# A nanobody against a YlxR domain-containing protein

The site considered here, on a YlxR domain-containing protein from Intrasporangiaceae, poses a problem of mixed chemistry. A short helix carries acidic, basic and nonpolar side chains close together, and beside it the end of the chain exposes its backbone. A binder must accommodate opposite charges about a helical turn apart while covering the nonpolar surface next to them.

Target sequence: MADRTGLRAEPSRTCVGCRGTDSWSALLRVVAVTDGDTRGSTPVHLRPDPRHQMPGRGAWLHPRTDCFELAVRRKAFGRALRLQAPVDVSAVAQHLGVQLA

Starting nanobody (VHH): EVQLVESGGGLVQPGGSLRLSCAASGFNIGDVDSIGWVRRAPGKGEELVARISVELKMTSYADSVKGRFTISADISKNTAYLQMNSLRVEDTAVYYCARIEIDMSGRGFLTDYWGQGTLVTVSS

This is the structural model for those sequences.
Amino acid sequence: MADRTGLRAEPSRTCVGCRGTDSWSALLRVVAVTDGDTRGSTPVHLRPDPRHQMPGRGAWLHPRTDCFELAVRRKAFGRALRLQAPVDVSAVAQHLGVQLA
Amino acid sequence: EVQLVESGGGLVQPGGSLRLSCAASGFNIGDVDSIGWVRRAPGKGEELVARISVELKMTSYADSVKGRFTISADISKNTAYLQMNSLRVEDTAVYYCARIEIDMSGRGFLTDYWGQGTLVTVSS
């Protein structure tokens, strides 16, 4: 039950990095940026959606560098977002304080 | 045998710079999840100040050092470096180079080897 006797239940999502489940509010939503057809852009740029307000399919990630690096190593963003092109994670990295060398 | 040997510590005035080196042997720094620098000040716990994943070409820093410290690696010398600029008295600590692995279950970073440490003293 989502809300009973003053308690609020939030949706749960699975982190694409560590595969652990956490409440929606504890996770960073990541989306692919499209002005139209993502198949026309190479690479596809990912964007952090910390307020969970951007349209489209999202991937979910603990906002931690260990989970981010796992997701990159596992190519999990492209898989979760159903993308066929290489992904550019630089905006997500910047959001998390990870610098690309 | 895995070894990490730190060097480059010393006494420096506030605002000064030091470069720490971490020479690795027994493994290639390109083959591990990351190499990092952990510091311990007297009476304080350990702080992971900088980390580099050579494979992923990614670095990260503690907020306390961001913008002042830069971690880098030279694979040909199997060595990691920490460039420390704009040093402050609160940066005084023993600095340890560490080999860091990602917990496969996603429970964070695990330090499995570290060196003997090098002392950095920032004092006027």

All structures and outcomes here are computed rather than measured, so each verdict on binding is a prediction drawn from a modeled interface. Residues are numbered sequentially along each chain, without an antibody scheme.

In the starting model, binder Asp33 in the CDR1 loop and Glu55 in CDR2 form salt bridges with target Arg73, while binder Arg51 pairs with target Glu69. Binder Met58 lies between the target's helix and tail, and CDR3 reaches target Arg64, Asp66 and Leu70. Each trial makes replacements in the running best, initially this nanobody.

Trial 1. The CDR3 replacements p.Phe109Arg/p.Thr111Ile score far above the starting design. Binder Phe109 only rests against target Asp66. Arginine preserves that contact and adds a hydrogen bond to target Thr65 and a salt bridge with Glu69, although binder Gly106 loses its backbone hydrogen bond to target Arg64 and binder Asp33 now lies near the like-charged Glu69. Position 111 makes no lasting contact in either form, so the gain plausibly comes from placing a cation beside the acidic patch. Both replacements are carried forward.

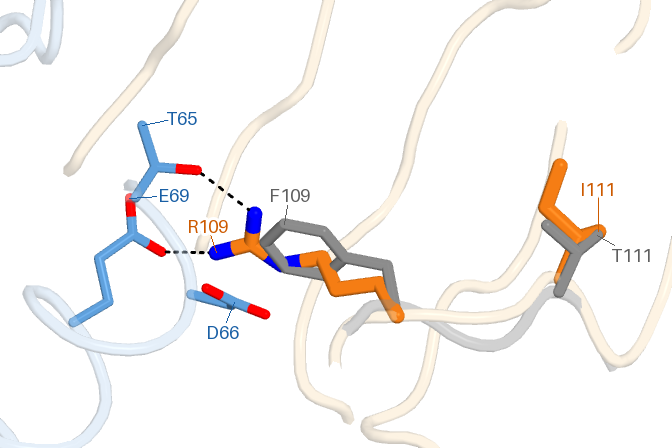
The replacements p.Phe109Arg/p.Thr111Ile, with old side chains in gray, new ones in orange, and target Thr65, Asp66 and Glu69 in blue. Only one of the repeated predictions is pictured each time, with dashes for its possible hydrogen bonds; some don't hold up in repeat predictions, and the text doesn't count them.

Trial 2. With p.Met58Leu/p.Gly106Ala, the design scores far below the running best. Met58 in CDR2 nestles among target Phe68, Glu69, Val72, Val98 and Leu100, whereas Gly106 in CDR3 only grazes target Cys18. The variant cannot be placed reliably on the target, so its contacts are unknown. Branched leucine may fit poorly where flexible methionine lies, or alanine may restrict the loop.

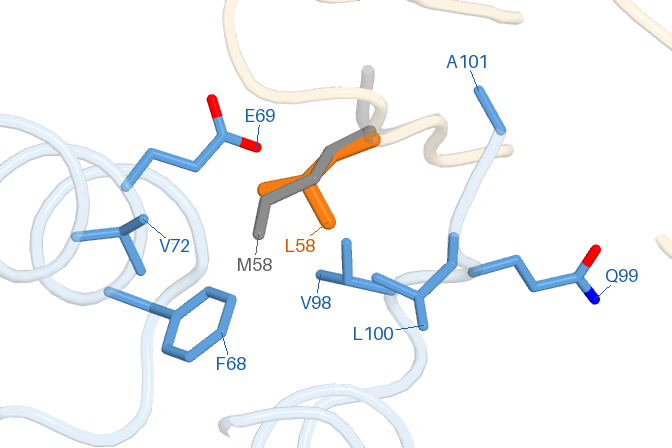
The replacement p.Met58Leu among target Phe68, Glu69, Val72 and the tail from Val98 to Ala101.

Trial 3. The CDR2 pair p.Arg51Asn/p.Lys57Asp scores far below the running best. Binder Arg51 supplies a salt bridge to target Glu69, and binder Lys57 lies against target Ala101, hydrogen-bonded backbone to backbone. No dependable complex emerges for the variant. Neutral asparagine cannot sustain the ion pair, and aspartate may be repelled by the carboxylate that ends the target chain.

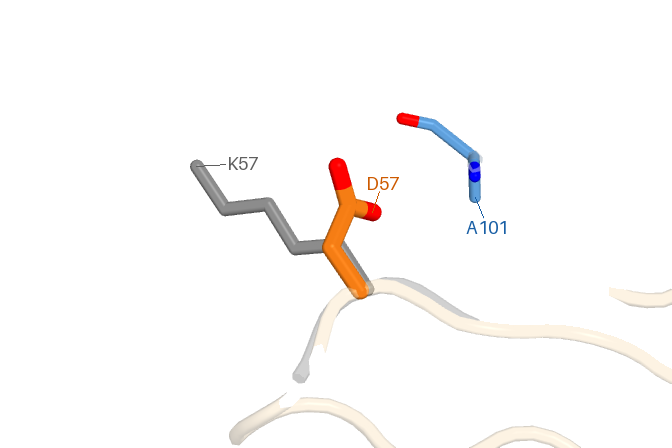
The replacement p.Lys57Asp beside target Ala101, with the variant overlaid on the earlier design's pose.

Trial 4. Introducing p.Asp33Glu/p.Gly108Ala gives a design that scores far below the running best. Binder Asp33 pairs with target Arg73, and the backbone of Gly108 in CDR3 hydrogen-bonds to target Asp66. Each replacement adds just one carbon and preserves charge, yet the binding geometry becomes uncertain. This suggests tight limits on side-chain reach at 33, on loop shape at 108, or on both.

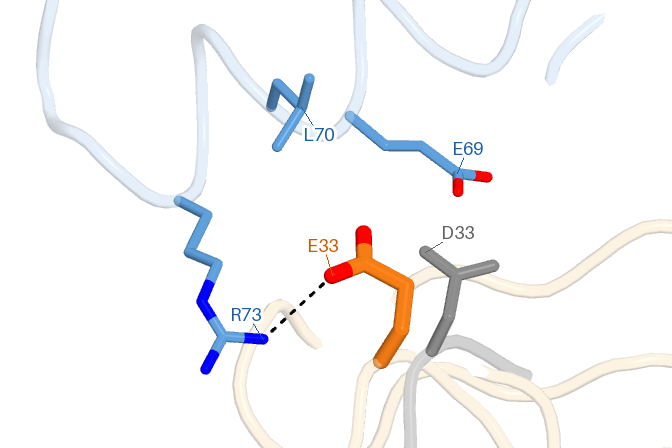
The replacement p.Asp33Glu near target Glu69, Leu70 and Arg73.

Trial 5. The variant p.Thr59Gln/p.Gly108Asn scores far below the running best. Both original residues hydrogen-bond through their backbones, Thr59 in CDR2 to target Gln99 and Gly108 to target Asp66. The new contacts are unresolved, but a side chain can influence such bonds indirectly. Threonine favors an extended backbone and glycine permits unusual turns, so either replacement could misalign one.

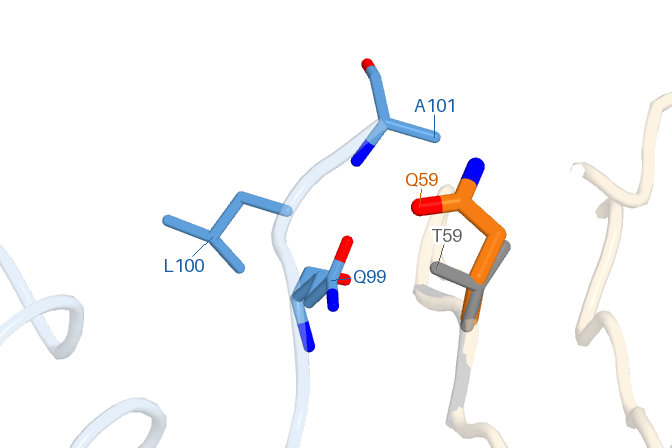
The replacement p.Thr59Gln, superposed on the earlier pose, with target Gln99, Leu100 and Ala101.

Trial 6. Together, p.Asp33Lys/p.Met58Phe score far below the running best. Lysine puts a positive charge where binder Asp33 pairs with target Arg73, and phenylalanine brings a rigid ring to methionine's place between helix and tail. Repulsion and crowding are both reasonable explanations, and the model offers no trustworthy arrangement from which to choose between them.

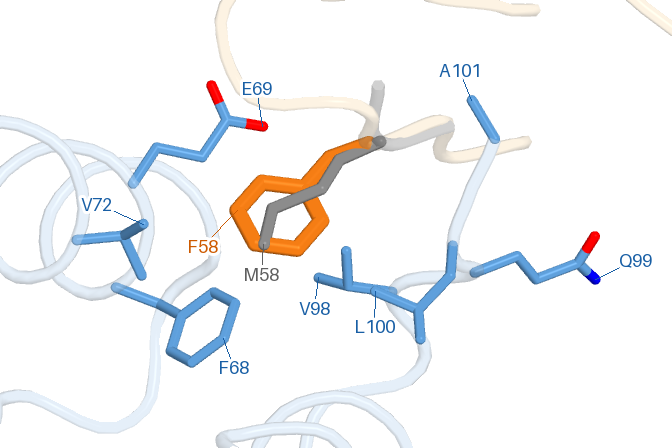
The replacement p.Met58Phe with target Phe68, Glu69, Val72 and residues Val98 through Ala101.

Trial 7. A design bearing p.Met104Leu/p.Arg109Phe in CDR3 scores far below the running best. The restored phenylalanine leans on target Thr65 and Asp66 but lacks arginine's hydrogen bond and its salt bridge to target Glu69. Binder Leu104 brushes target Cys18, Leu70 and Arg74, where methionine has no persistent contact. Binder Gly106 regains its bond to target Arg64, and binder Asp33 is no longer close to Glu69, without making up the loss. Since binder Ile111 is still present, the result supports Arg109 as the source of the gain in trial 1, though Leu104 prevents a clean comparison.

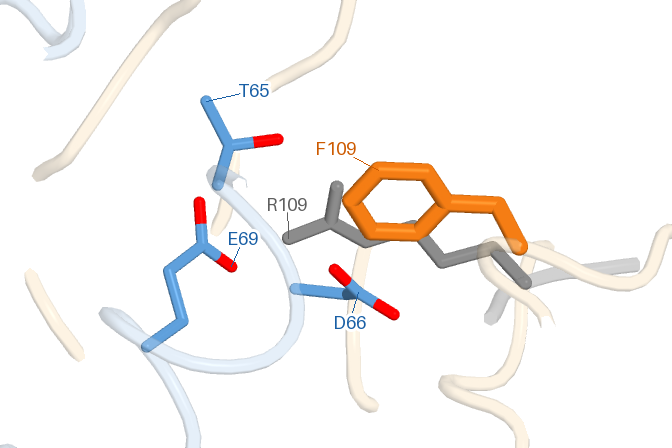
The replacement p.Arg109Phe facing target Thr65, Asp66 and Glu69.

Trial 8. The combination p.Leu56Gly/p.Gly106Asp scores far below the running best. Leu56 in CDR2 lies against target Glu69 and Arg73, whose side chains offer nonpolar stems as well as charged tips. Glycine removes that cover and may loosen the loop, while aspartate adds bulk and charge at a position close to target Cys18. With no reliable placement of the variant, the two effects remain conjectural.

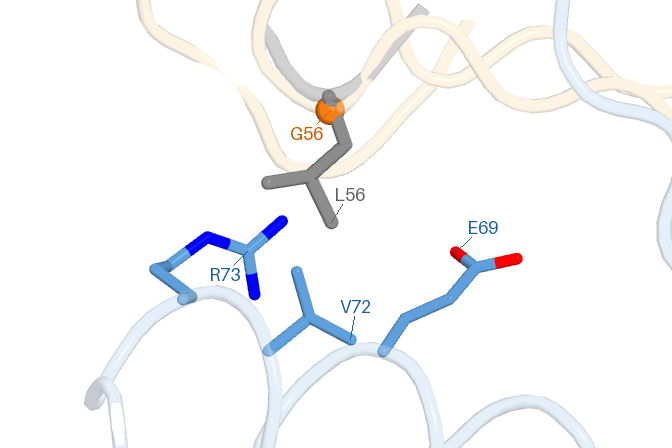
The replacement p.Leu56Gly, set onto the earlier pose, beside target Glu69, Val72 and Arg73.

Trial 9. With p.Lys57Met/p.Thr59Leu in CDR2, the nanobody scores far below the running best. The backbone hydrogen bonds to target Ala101 and Gln99 survive, Met57 still rests on Ala101, and Leu59 adds packing against Gln99. Elsewhere, binder Ile102 meets target Asp66 and binder Gly106 bonds to target Arg64. These contacts do not explain the decline, and a fuller set of contacts evidently need not mean stronger predicted binding.

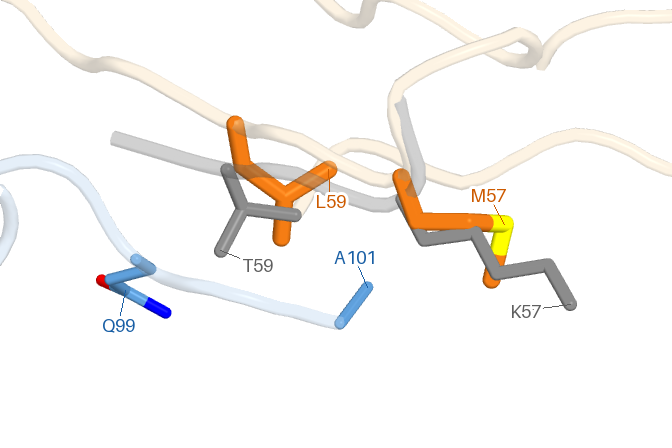
The replacements p.Lys57Met/p.Thr59Leu along target Gln99 and Ala101.

Trial 10. The pair p.Asp33Asn/p.Met58Leu scores far below the running best. Asparagine keeps the approximate shape of binder Asp33 but removes the charge that attracts target Arg73, and the complex is left poorly defined. Binder Leu58 has now fared badly with two different partners, which casts suspicion on it without isolating its effect.

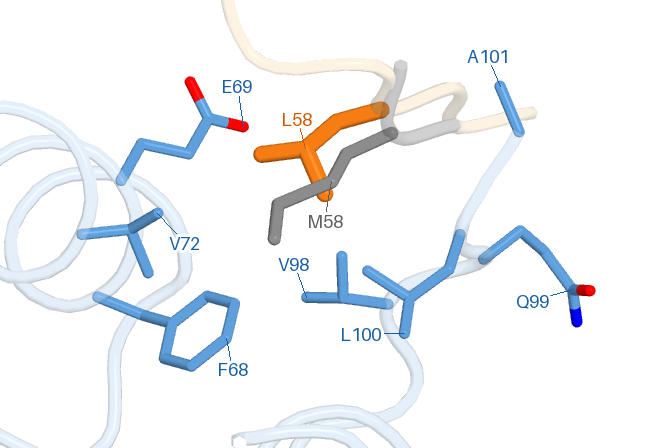
The replacement p.Met58Leu between target Phe68, Glu69 and Val72 and the Val98 to Ala101 segment.

Trial 11. After p.Arg51Tyr/p.Gly108Leu, the design scores far below the running best. Tyrosine can donate a hydrogen bond but cannot replace the charge that binder Arg51 presents to target Glu69. Leucine adds a bulky group where the binder's backbone approaches target Asp66. Either change could account for the absence of a well-defined binding mode.

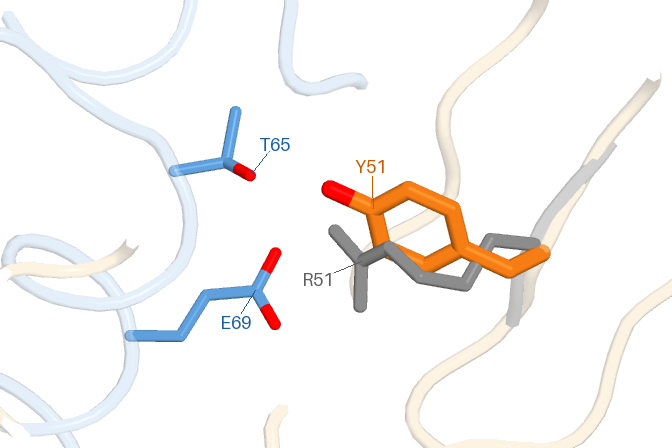
The replacement p.Arg51Tyr near target Thr65 and Glu69, shown in the earlier design's pose.

Trial 12. The CDR2 replacements p.Glu55Asp/p.Met58Val score far below the running best. Both shorten a side chain, and the variant's position on the target is uncertain. Aspartate retains the charge that binder Glu55 offers target Arg73, with less reach. Valine branches close to the backbone and probably cannot span from target Phe68 to target Leu100 as methionine does.

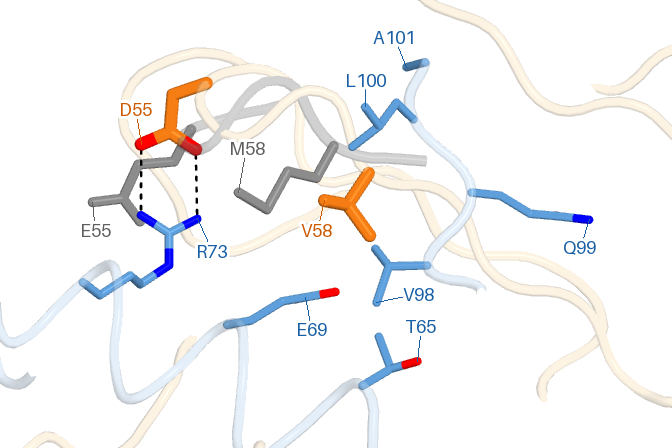
The replacements p.Glu55Asp/p.Met58Val with target Thr65, Glu69, Arg73 and Val98 through Ala101.

Trial 13. The variant p.Glu55Asp/p.Ile100Leu scores above the running best. Binder Asp55 keeps the salt bridge with target Arg73, while binder position 100, in CDR3, has no stable contact before or after. Binder Asp33 gains a backbone hydrogen bond to Arg73, and binder Leu56 extends its packing to target Val72. The shorter acid may draw the loops toward the helix, although an indirect effect of the new leucine is also possible. That aspartate is tolerated here points to Val58 as the likelier liability in trial 12. Both new replacements are carried forward.

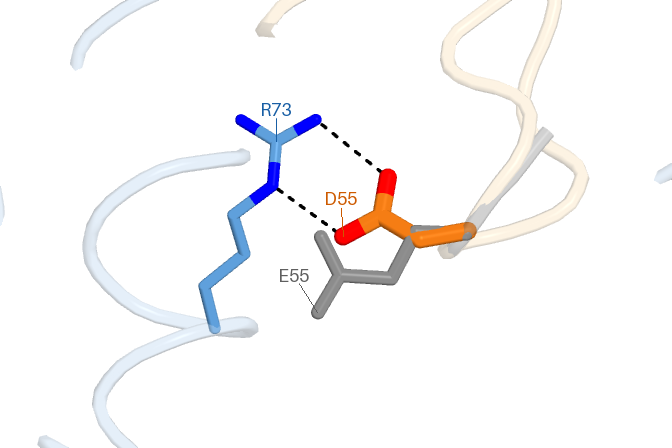
The replacement p.Glu55Asp beside target Arg73.

Trial 14. Adding p.Asp33Tyr/p.Lys57Trp yields a design that scores far below the new running best. Binder Asp33 holds target Arg73 by both a salt bridge and a backbone hydrogen bond, and tyrosine forfeits the charge. Tryptophan may be too large for the place of binder Lys57 against target Ala101. The model does not establish where either ring settles.

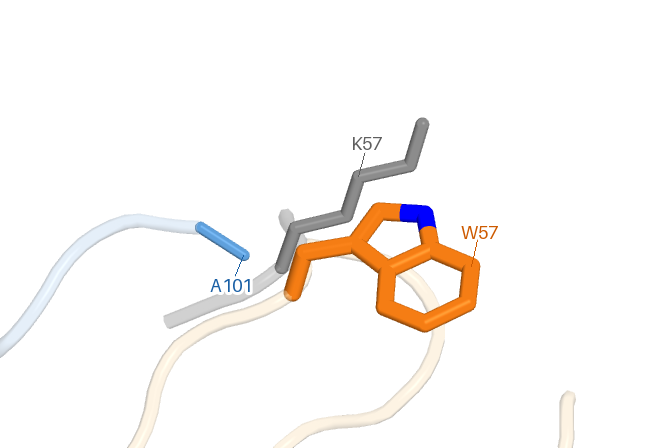
The replacement p.Lys57Trp next to target Ala101.

Trial 15. The amide replacements p.Asp55Gln/p.Arg109Asn score far below the running best. They remove a charged partner from target Arg73 and another from target Glu69, and no convincing complex results. Amides can still form hydrogen bonds, so the outcome suggests that polarity alone is insufficient in at least one of these positions.

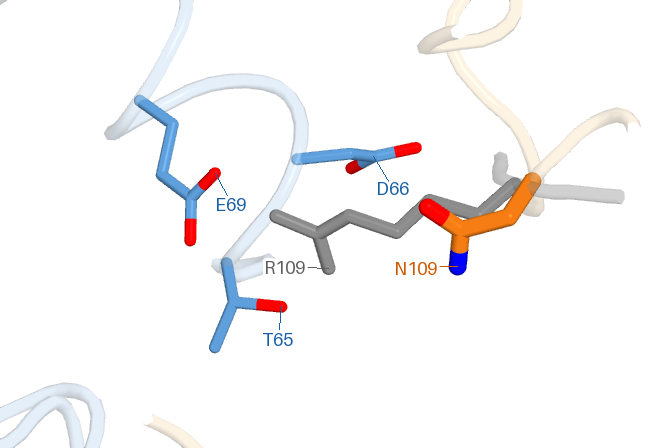
The replacement p.Arg109Asn with target Thr65, Asp66 and Glu69.

Trial 16. With p.Leu56Trp/p.Met58Asn, the design scores far below the running best. Binder Leu56 and Met58 both touch target Glu69 and Val72, forming the nonpolar center of the interface. Tryptophan may overfill its share of the space, while asparagine would bring a water-loving amide into largely hydrophobic surroundings. The variant's geometry is too uncertain to confirm either idea.

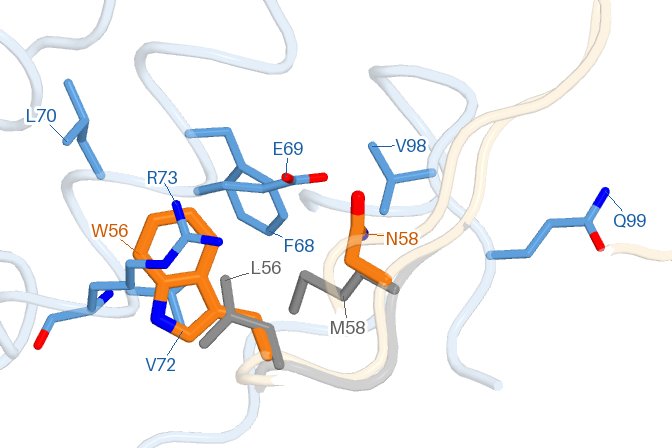
The replacements p.Leu56Trp/p.Met58Asn, overlaid on the earlier pose, with target Phe68, Glu69, Leu70, Val72, Arg73, Val98 and Gln99.

Trial 17. The CDR3 pair p.Gly106Ala/p.Arg109Ser scores far below the running best. Binder Gly106 only skims target Cys18 and Arg64, whereas binder Arg109 engages target Thr65, Asp66 and Glu69. The new contacts cannot be assigned, but serine seems too short to do arginine's work and has no charge. Alanine, also present in trial 2, may contribute to the loss.

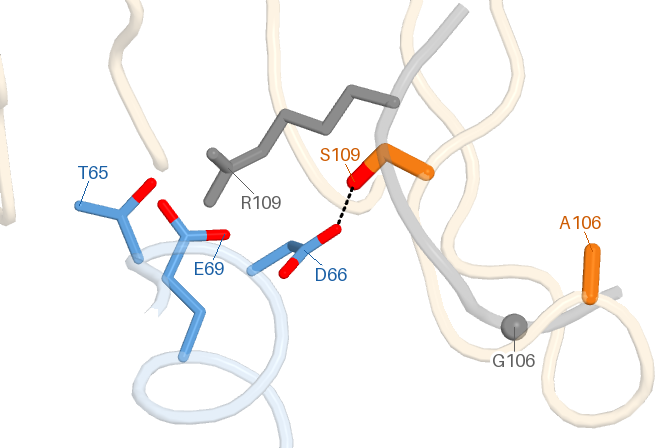
The replacements p.Gly106Ala/p.Arg109Ser with target Thr65, Asp66 and Glu69.

Trial 18. A nanobody carrying p.Ser53Gly/p.Arg109Lys scores far below the running best. Ser53 in CDR2 makes only glancing contact with target Glu69 and Arg73, and the variant has no reliable orientation. Lysine conserves the positive charge but lacks the broad guanidinium group that probably lets arginine address target Thr65 and Glu69 at once. Alternatively, glycine may make CDR2 too flexible.

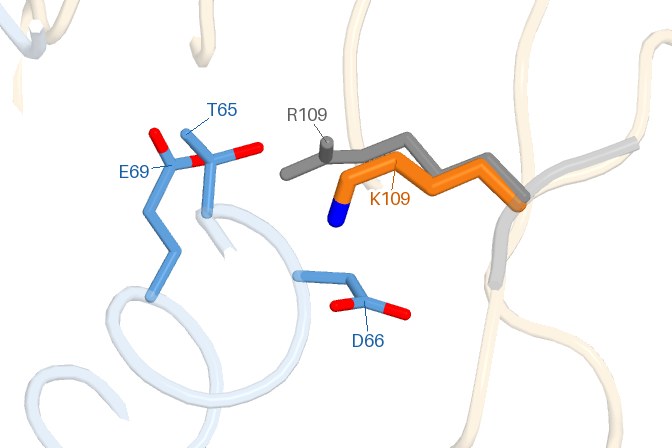
The replacement p.Arg109Lys, superposed on the earlier pose, near target Thr65, Asp66 and Glu69.

Trial 19. The combination p.Arg51Tyr/p.Arg109Gln scores far below the running best. Both binder arginines form salt bridges with target Glu69, and both replacements are neutral. The model finds no secure fit, plausibly because that carboxylate loses its counter-charges while the acidic binder residue Asp33 remains.

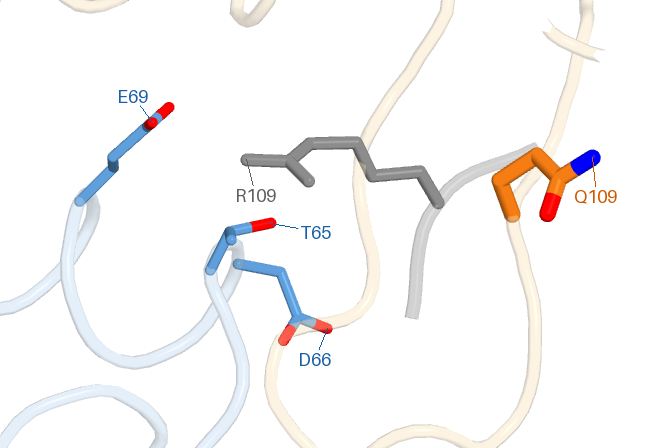
The replacement p.Arg109Gln with target Thr65, Asp66 and Glu69, shown in the earlier design's pose.

The overall best is the design from trial 13, which carries p.Glu55Asp/p.Ile100Leu/p.Phe109Arg/p.Thr111Ile. It scores far above the starting nanobody, and its interface is predicted with confidence.

Final sequence: EVQLVESGGGLVQPGGSLRLSCAASGFNIGDVDSIGWVRRAPGKGEELVARISVDLKMTSYADSVKGRFTISADISKNTAYLQMNSLRVEDTAVYYCARLEIDMSGRGRLIDYWGQGTLVTVSS

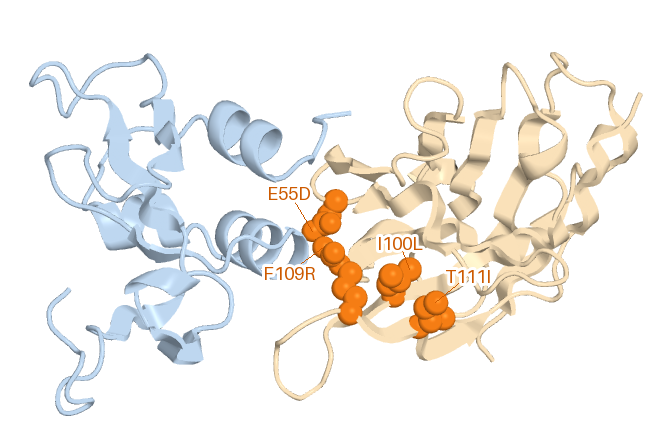
The whole final complex, with the target in pale blue, the binder in pale orange, and side chains that differ from the start as orange spheres.

The predictions favor a binder that answers both charges on the target helix. Arginines at binder positions 51 and 109 meet target Glu69, with Arg109 also engaging target Thr65 and Asp66, while aspartates at 33 and 55 meet target Arg73. The favored nonpolar center has leucine at 56 and flexible, unbranched methionine at 58. Around it, binder Lys57 and Thr59 bond to the backbone of the target's tail, and Gly108 brings the binder's backbone to target Asp66. Binder Tyr61 on target Gln99, Ile102 on target Leu70 and Arg107 paired with target Asp22 complete the modeled interface, though no trial tests them.

Because the replacements come in pairs, the evidence on any single position is inferential. Taken together, the predictions disfavor neutralizing or reversing the paired charges, putting branched, aromatic or polar side chains at 58, greatly resizing Leu56, making 57 and 59 both hydrophobic, and adding side chains to the glycines at 106 and 108.